The target is a Mur ligase domain-containing protein from Desulfosarcina, possibly a single domain of it: MYLKKYHIHFVGIGGIGMSGIAELLLNLGYRVSGSDVKASDITVNLARLGGIIHIGHRAEQIVDADVVVVSSAIDRQNPEVSAARQAAIPVIPRAEM

The starting design is a 63-residue minibinder: SPNIVAEFLILMLELVVRKTKEGASTETIKEALADIARKYVRNFSDEDRETAYELYELIVRQL

The site is largely nonpolar. The target contributes Gly20, Ile21, Leu24, Leu25 and Leu28 from helical structure, Val67, Val69, Ile92 and Arg94 from strands, and Met1, Tyr30, Pro90 and Met97 from loops. Binder helix 1 covers most of this surface, with its Glu14 forming a salt bridge to target Arg94, while helix 3 reaches target Met1 and Leu28. All structures and effects described here are computed, not measured. Replacements are always in the binder, and each mutant is built on and compared with the baseline, the best design up to that point.

Asn3Ala/Ala6Phe/Leu58Asp alters two helix 1 residues, Asn3 against target Pro90 and Ala6 against target Val67, along with Leu58 of helix 3, which grazes target Leu28. Introducing these replacements is predicted to raise binding, and the mutant becomes the baseline. Ala3 stays on target Pro90, Phe6 spreads across target Tyr6, Asp66 and Val67, and Asp58 makes only marginal contact. Binder Leu55 also meets target Tyr30, while Glu14 packs less closely with target Arg94. The extra surface covered by the phenyl ring is a plausible source of the gain, although its effect is not isolated.

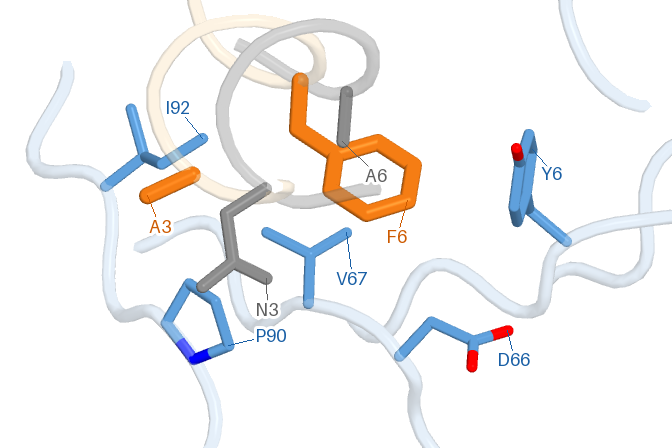
Ala6Phe and Asn3Ala beside target Tyr6, Asp66, Val67 and Pro90, with old side chains in gray, new ones in orange and target residues in blue. These views use one predicted model apiece and draw its polar contacts as dashes; the description keeps to bonds found in a majority of the models.

Glu7Leu/Leu9Asp/Leu13Phe lies within helix 1, where Glu7 rests on target Ile92, Leu9 brushes target Leu25, and Leu13 sits among target Ile21, Leu24 and Leu25. The combination makes for a far worse predicted binder. The mutant cannot be placed reliably on the target, so its contacts are unknown. A carboxylate beside nonpolar residues, a bulky ring in a space fitted to leucine, or the loss of Glu7 could each contribute.

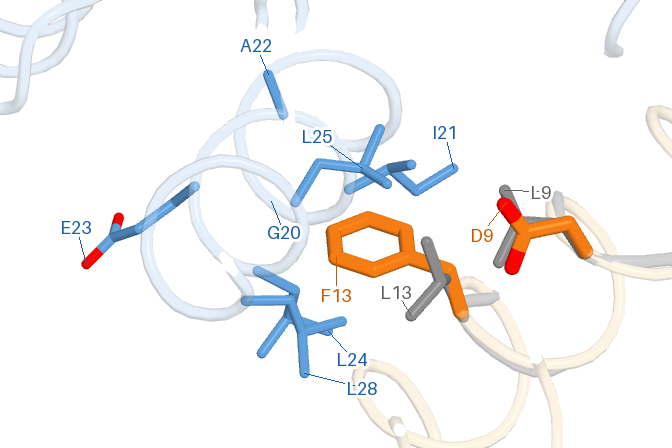
Leu13Phe and Leu9Asp, laid onto the baseline pose, with target Ile21, Leu24, Leu25 and Leu28.

Phe6Thr/Glu7Leu replaces the ring that covers target Tyr6, Asp66 and Val67, together with the glutamate on target Ile92. The pair is computed to be strongly unfavorable for binding, and no dependable binding mode emerges. Threonine probably cannot cover the same surface as phenylalanine, but Glu7Leu is shared with the previous mutant and may also be responsible.

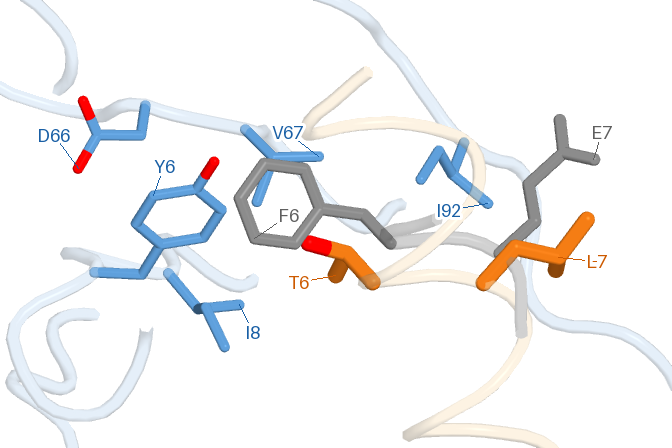
Phe6Thr and Glu7Leu with target Tyr6, Asp66, Val67 and Ile92.

Farther along helix 1, Val17Ser/Glu22Ala changes a valine lying against target Gly20 and a glutamate with no persistent target contact. The modeled complex is stabilized, and both replacements are carried forward. Ser17 only skims target Gly20 and Leu24, and Ala22 remains out of steady contact. A smaller residue may sit more easily against the target helix, but the contacts do not explain the gain.

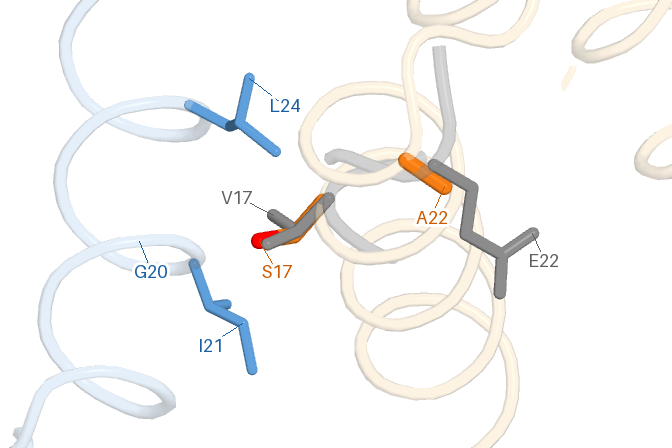
Val17Ser and Glu22Ala with target Gly20, Ile21 and Leu24.

Arg18Trp/Lys21Arg also falls in helix 1, where Arg18 has no stable partner on the target in this baseline and Lys21 lightly touches target Ile16. Introducing the pair is expected to raise binding, and both enter the baseline. Arg21 now packs against target Ile16, whereas Trp18 makes no lasting contact. The broad, flat guanidinium group may offer more packing surface than the lysine amine, though an indirect effect of Trp18 cannot be excluded.

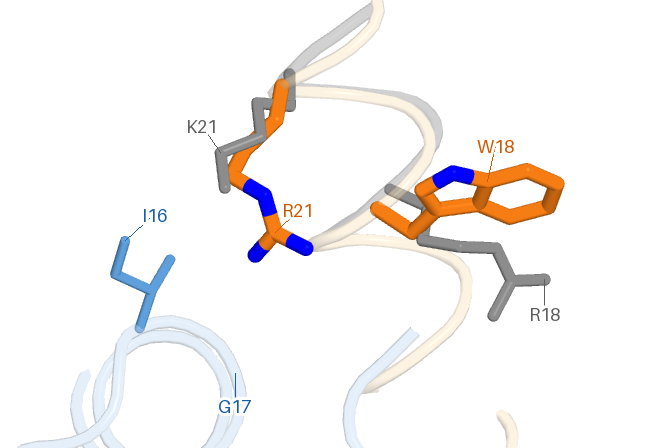
Lys21Arg and Arg18Trp with target Ile16 and Gly17.

Phe6Ala/Glu7Ser shortens the neighboring side chains that contact target Tyr6, Asp66 and Val67 and target Ile92, respectively. The predicted result is a much poorer binder, with no well-defined placement on the target. The starting design forms a modeled interface with Ala6, so removing the ring may not be the whole explanation. Trimming both side chains probably leaves this end of helix 1 with too little support.

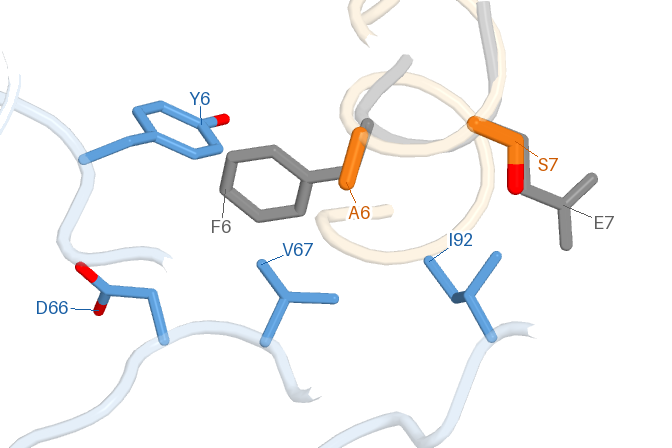
Phe6Ala and Glu7Ser with target Tyr6, Asp66, Val67 and Ile92.

In helix 3, Tyr53His/Gln62Asn replaces a tyrosine without steady target contact and a glutamine resting on target Leu28. The change is favorable for predicted binding and is retained. His53 likewise has no steady partner, and the shorter Asn62 still reaches target Leu28. The contacts offer no clear reason for the improvement.

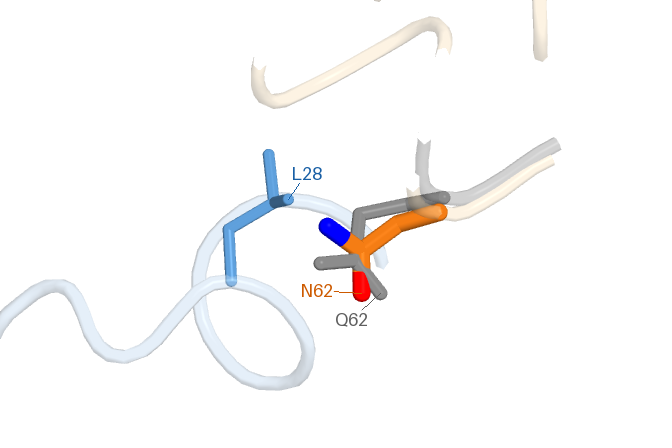
Gln62Asn with target Leu28.

Phe6Trp/Glu14Ser enlarges the ring on target Tyr6, Asp66 and Val67 and replaces the glutamate that lies against target Ile21 and pairs with target Arg94. When the mutant is modeled, the complex is destabilized. Trp6 keeps the same partners, while Ser14 touches target Met97 and hydrogen-bonds to the backbone of target Ala95. Binder Ile10 and Leu11 gain contacts with target Ile92 and Ala95, respectively, and binder Glu54 leaves target Met1. The new contacts may fail to compensate for the lost salt bridge, or the larger indole may fit less well.

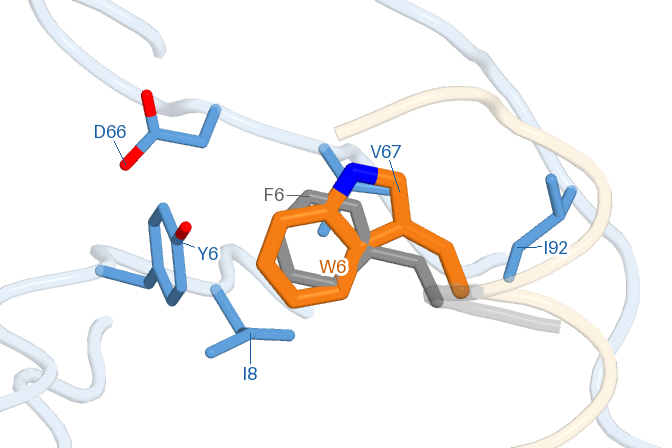
Phe6Trp with target Tyr6, Asp66, Val67 and Ile92.

Phe6Gly/Glu14Asp acts on the same positions, removing the ring from the patch around target Val67 and shortening the acid that pairs with target Arg94. Introducing these replacements is predicted to lower binding sharply, and the binder's position becomes uncertain. Glycine offers no side chain for packing and tends to destabilize helices, while aspartate has less reach, so both may contribute.

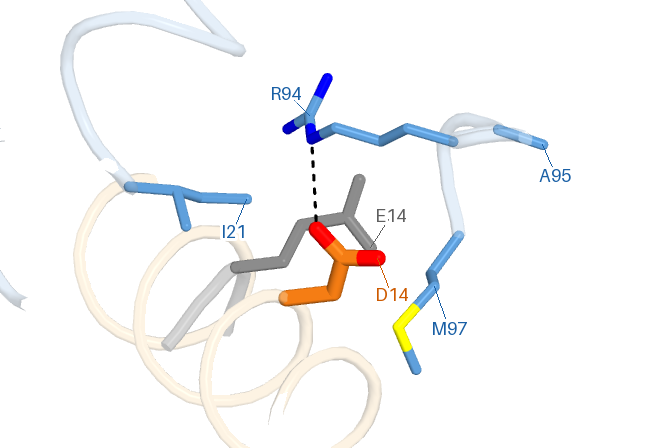
Glu14Asp with target Ile21, Arg94, Ala95 and Met97.

Ala3Val/Ile10Val/Asp58Ala involves Ala3 on target Pro90, Ile10 among target Ile21, Val69 and Arg94, and Asp58 in glancing contact with target Leu28. The set makes for a far worse computed binder, and no trustworthy complex is obtained. Shortening Ile10 in the middle of the helix 1 face may loosen the packing, but its effect cannot be separated from those of the other replacements.

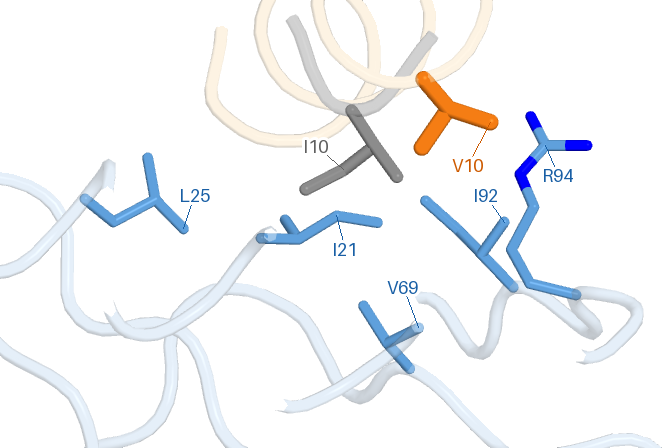
Ile10Val with target Ile21, Leu25, Val69, Ile92 and Arg94.

Ile36Ala/Leu55Tyr changes a helix 2 residue with no regular target contact and a helix 3 leucine that now only brushes target Tyr30. The pair is predicted to be favorable for binding and joins the baseline. Tyr55 packs among target Leu3, Tyr6 and Tyr30 and forms a hydrogen bond to the backbone of target Lys4. Binder Phe6 also gains target Pro90, and binder Leu13 gains target Leu28. Tyrosine probably suits these loops because it combines a ring for packing with a hydroxyl for exposed backbone. Ala36 makes no steady contact, though it could influence how the binder's helices settle.

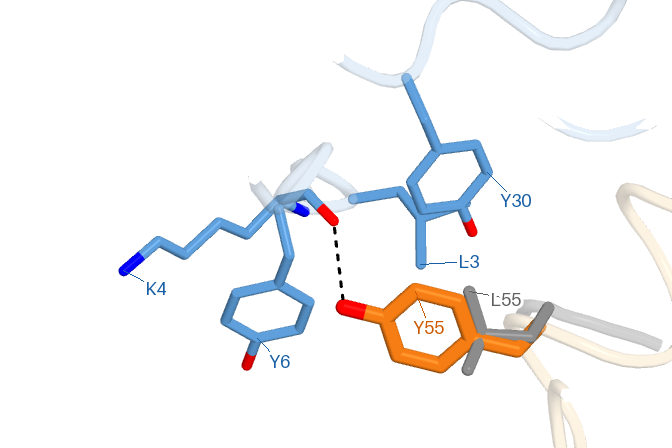
Leu55Tyr with target Leu3, Lys4, Tyr6 and Tyr30.

Ile10Val/Arg21Ala shortens the isoleucine on target Ile21, Val69 and Arg94 and the arginine on target Ile16. The modeled complex is less stable. Val10 retains only target Arg94, Ala21 has no steady contact, and binder Ser17 loses its packing against target Gly20. Both replacements appear to lack the necessary reach, consistent with the earlier mutant containing Val10.

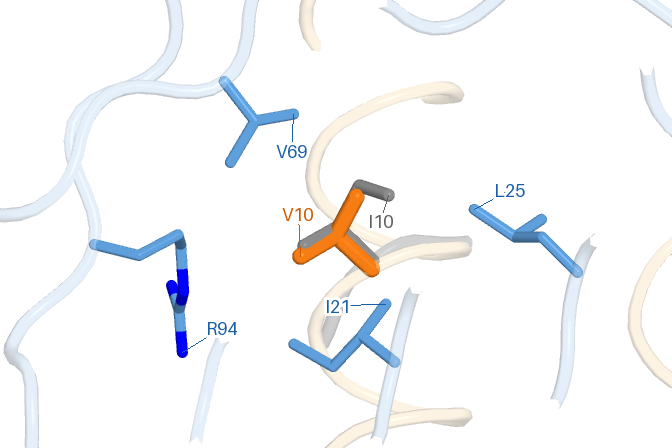
Ile10Val with target Ile21, Leu25, Val69 and Arg94.

Leu13Met/Glu14Met replaces the leucine among target Ile21, Leu24, Leu25 and Leu28 and the glutamate on target Ile21 and Arg94. Introducing the two methionines is expected to lower binding. Met13 loses target Leu24, and Met14 contacts target Ile21, Ala95 and Met97 but cannot form a salt bridge. Binder Ile10 also loses target Ile21 and Arg94, and Ser17 loses target Gly20, although Leu9 gains target Leu25. The new nonpolar contacts apparently do not make up for the charge pair and the original packing.

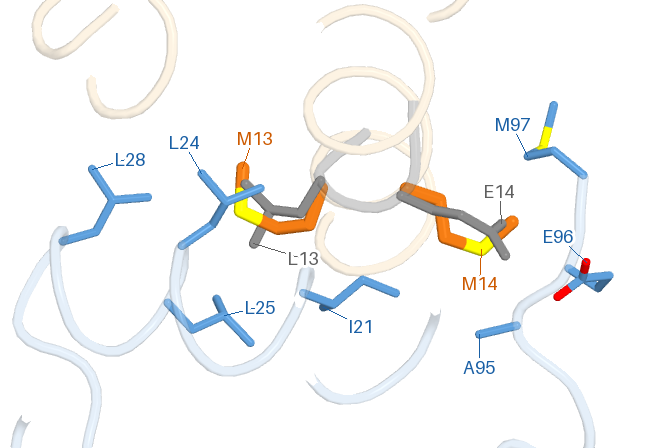
Leu13Met and Glu14Met with target Ile21, Leu24, Leu25, Leu28, Ala95 and Met97.

Glu14Asp/Arg21Ile keeps an acid opposite target Arg94 and puts a branched, nonpolar residue in place of the arginine on target Ile16. This makes for a worse predicted binder. Asp14 preserves both the salt bridge and the contact with target Ile21, but the new isoleucine has no steady partner, and binder Phe6 loses target Pro90. As with alanine at binder position 21, the result suggests that length matters more there than hydrophobicity, though the shorter acid may also carry a cost.

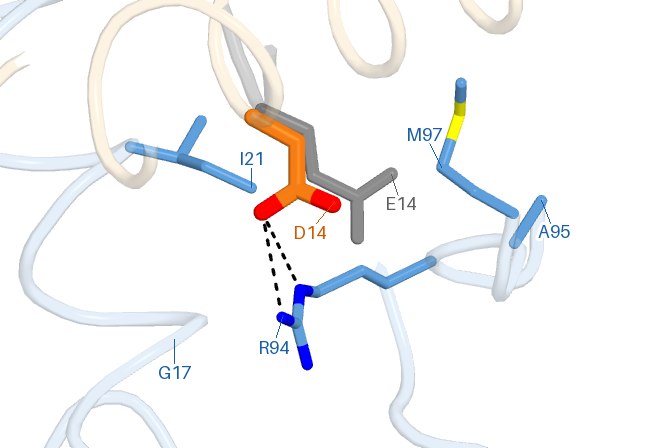
Glu14Asp with target Gly17, Ile21, Arg94, Ala95 and Met97.

Ala3Asp/Glu7Gln/Tyr55Ala changes the residues on target Pro90 and Ile92, plus the tyrosine that engages target Leu3, Lys4, Tyr6 and Tyr30. The combination is unfavorable for computed binding. Asp3 and Gln7 keep their partners, whereas Ala55 loses the hydrogen bond and only grazes target Met1, Leu3 and Tyr30. Helix 1 gains contacts with target Leu3 and Ile8, but Phe6, Leu13 and Ser17 lose target Pro90, Leu28 and Gly20, respectively. Removal of the tyrosine is a likely cause, although it is not tested alone.

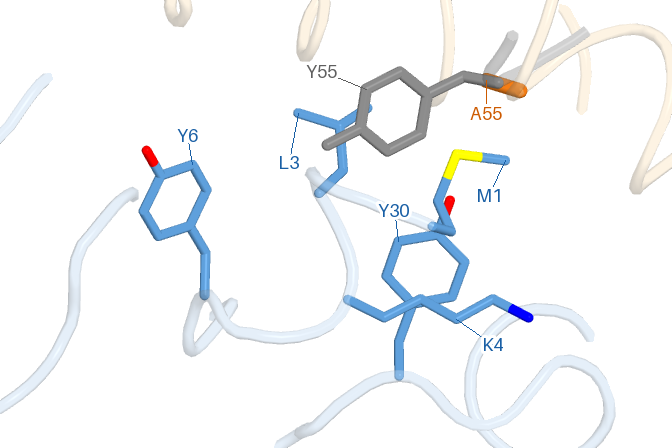
Tyr55Ala with target Met1, Leu3, Lys4, Tyr6 and Tyr30.

Glu7Met/Val16Ser/Ser17Ala alters helix 1 residues that lie on target Ile92, Leu24 and Gly20, respectively. When this mutant is modeled, the complex is greatly destabilized. Met7 stays on target Ile92, but Ser16 has no lasting contact and Ala17 merely skims target Leu24. Binder Ile10, Leu13 and Arg21 lose target Arg94, Leu28 and Ile16, respectively. Exchanging valine for a polar residue beside a target leucine may loosen the helix along its length, though the other replacements could share the responsibility.

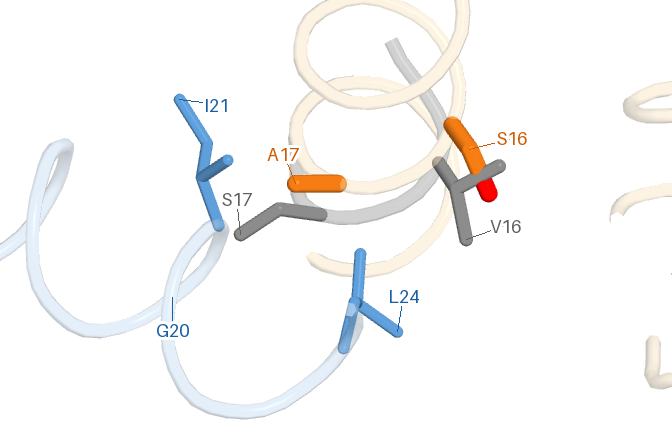
Ser17Ala and Val16Ser with target Gly20, Ile21 and Leu24.

The best design is the baseline established by Ile36Ala/Leu55Tyr, and it is predicted to bind far better than the starting design. It carries Asn3Ala/Ala6Phe/Val17Ser/Arg18Trp/Lys21Arg/Glu22Ala/Ile36Ala/Tyr53His/Leu55Tyr/Leu58Asp/Gln62Asn.

Its sequence is: SPAIVFEFLILMLELVSWKTRAGASTETIKEALADAARKYVRNFSDEDRETAHEYYEDIVRNL

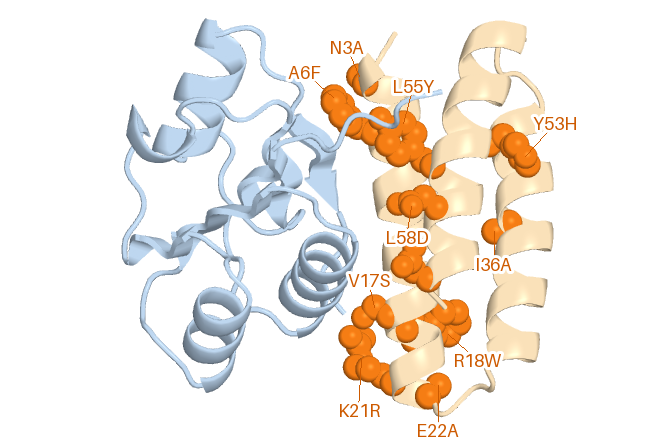
The final complex, with the target in pale blue, the binder in pale orange and side chains that differ from the start as orange spheres.

Against this target, the predictions favor a binder whose first helix presents a well-fitted nonpolar face. Phe6 covers target Tyr6, Asp66, Val67 and Pro90, Ile10 reaches target Ile21, Val69 and Arg94, and Leu13 and Val16 lie on the leucine-rich target helix. Longer charged side chains complete this face: Glu7 on target Ile92, Glu14 paired with target Arg94, and Arg21 on target Ile16. A small serine at position 17 is accommodated opposite target Gly20. On helix 3, the models favor tyrosine at position 55 for ring packing and a backbone hydrogen bond. In the final complex, binder Asp58 adds packing against target Leu3 and a salt bridge to target Lys5.

The predictions disfavor mutants that shrink binder positions 6, 10, 21 or 55, put polar residues at 9 or 16, or replace Glu7, Leu13 or Glu14. Added bulk or hydrophobicity is no guarantee of improvement, as the mutants containing Trp6, Phe13 and Met14 show. Because every mutant combines replacements, these preferences for individual positions remain inferences.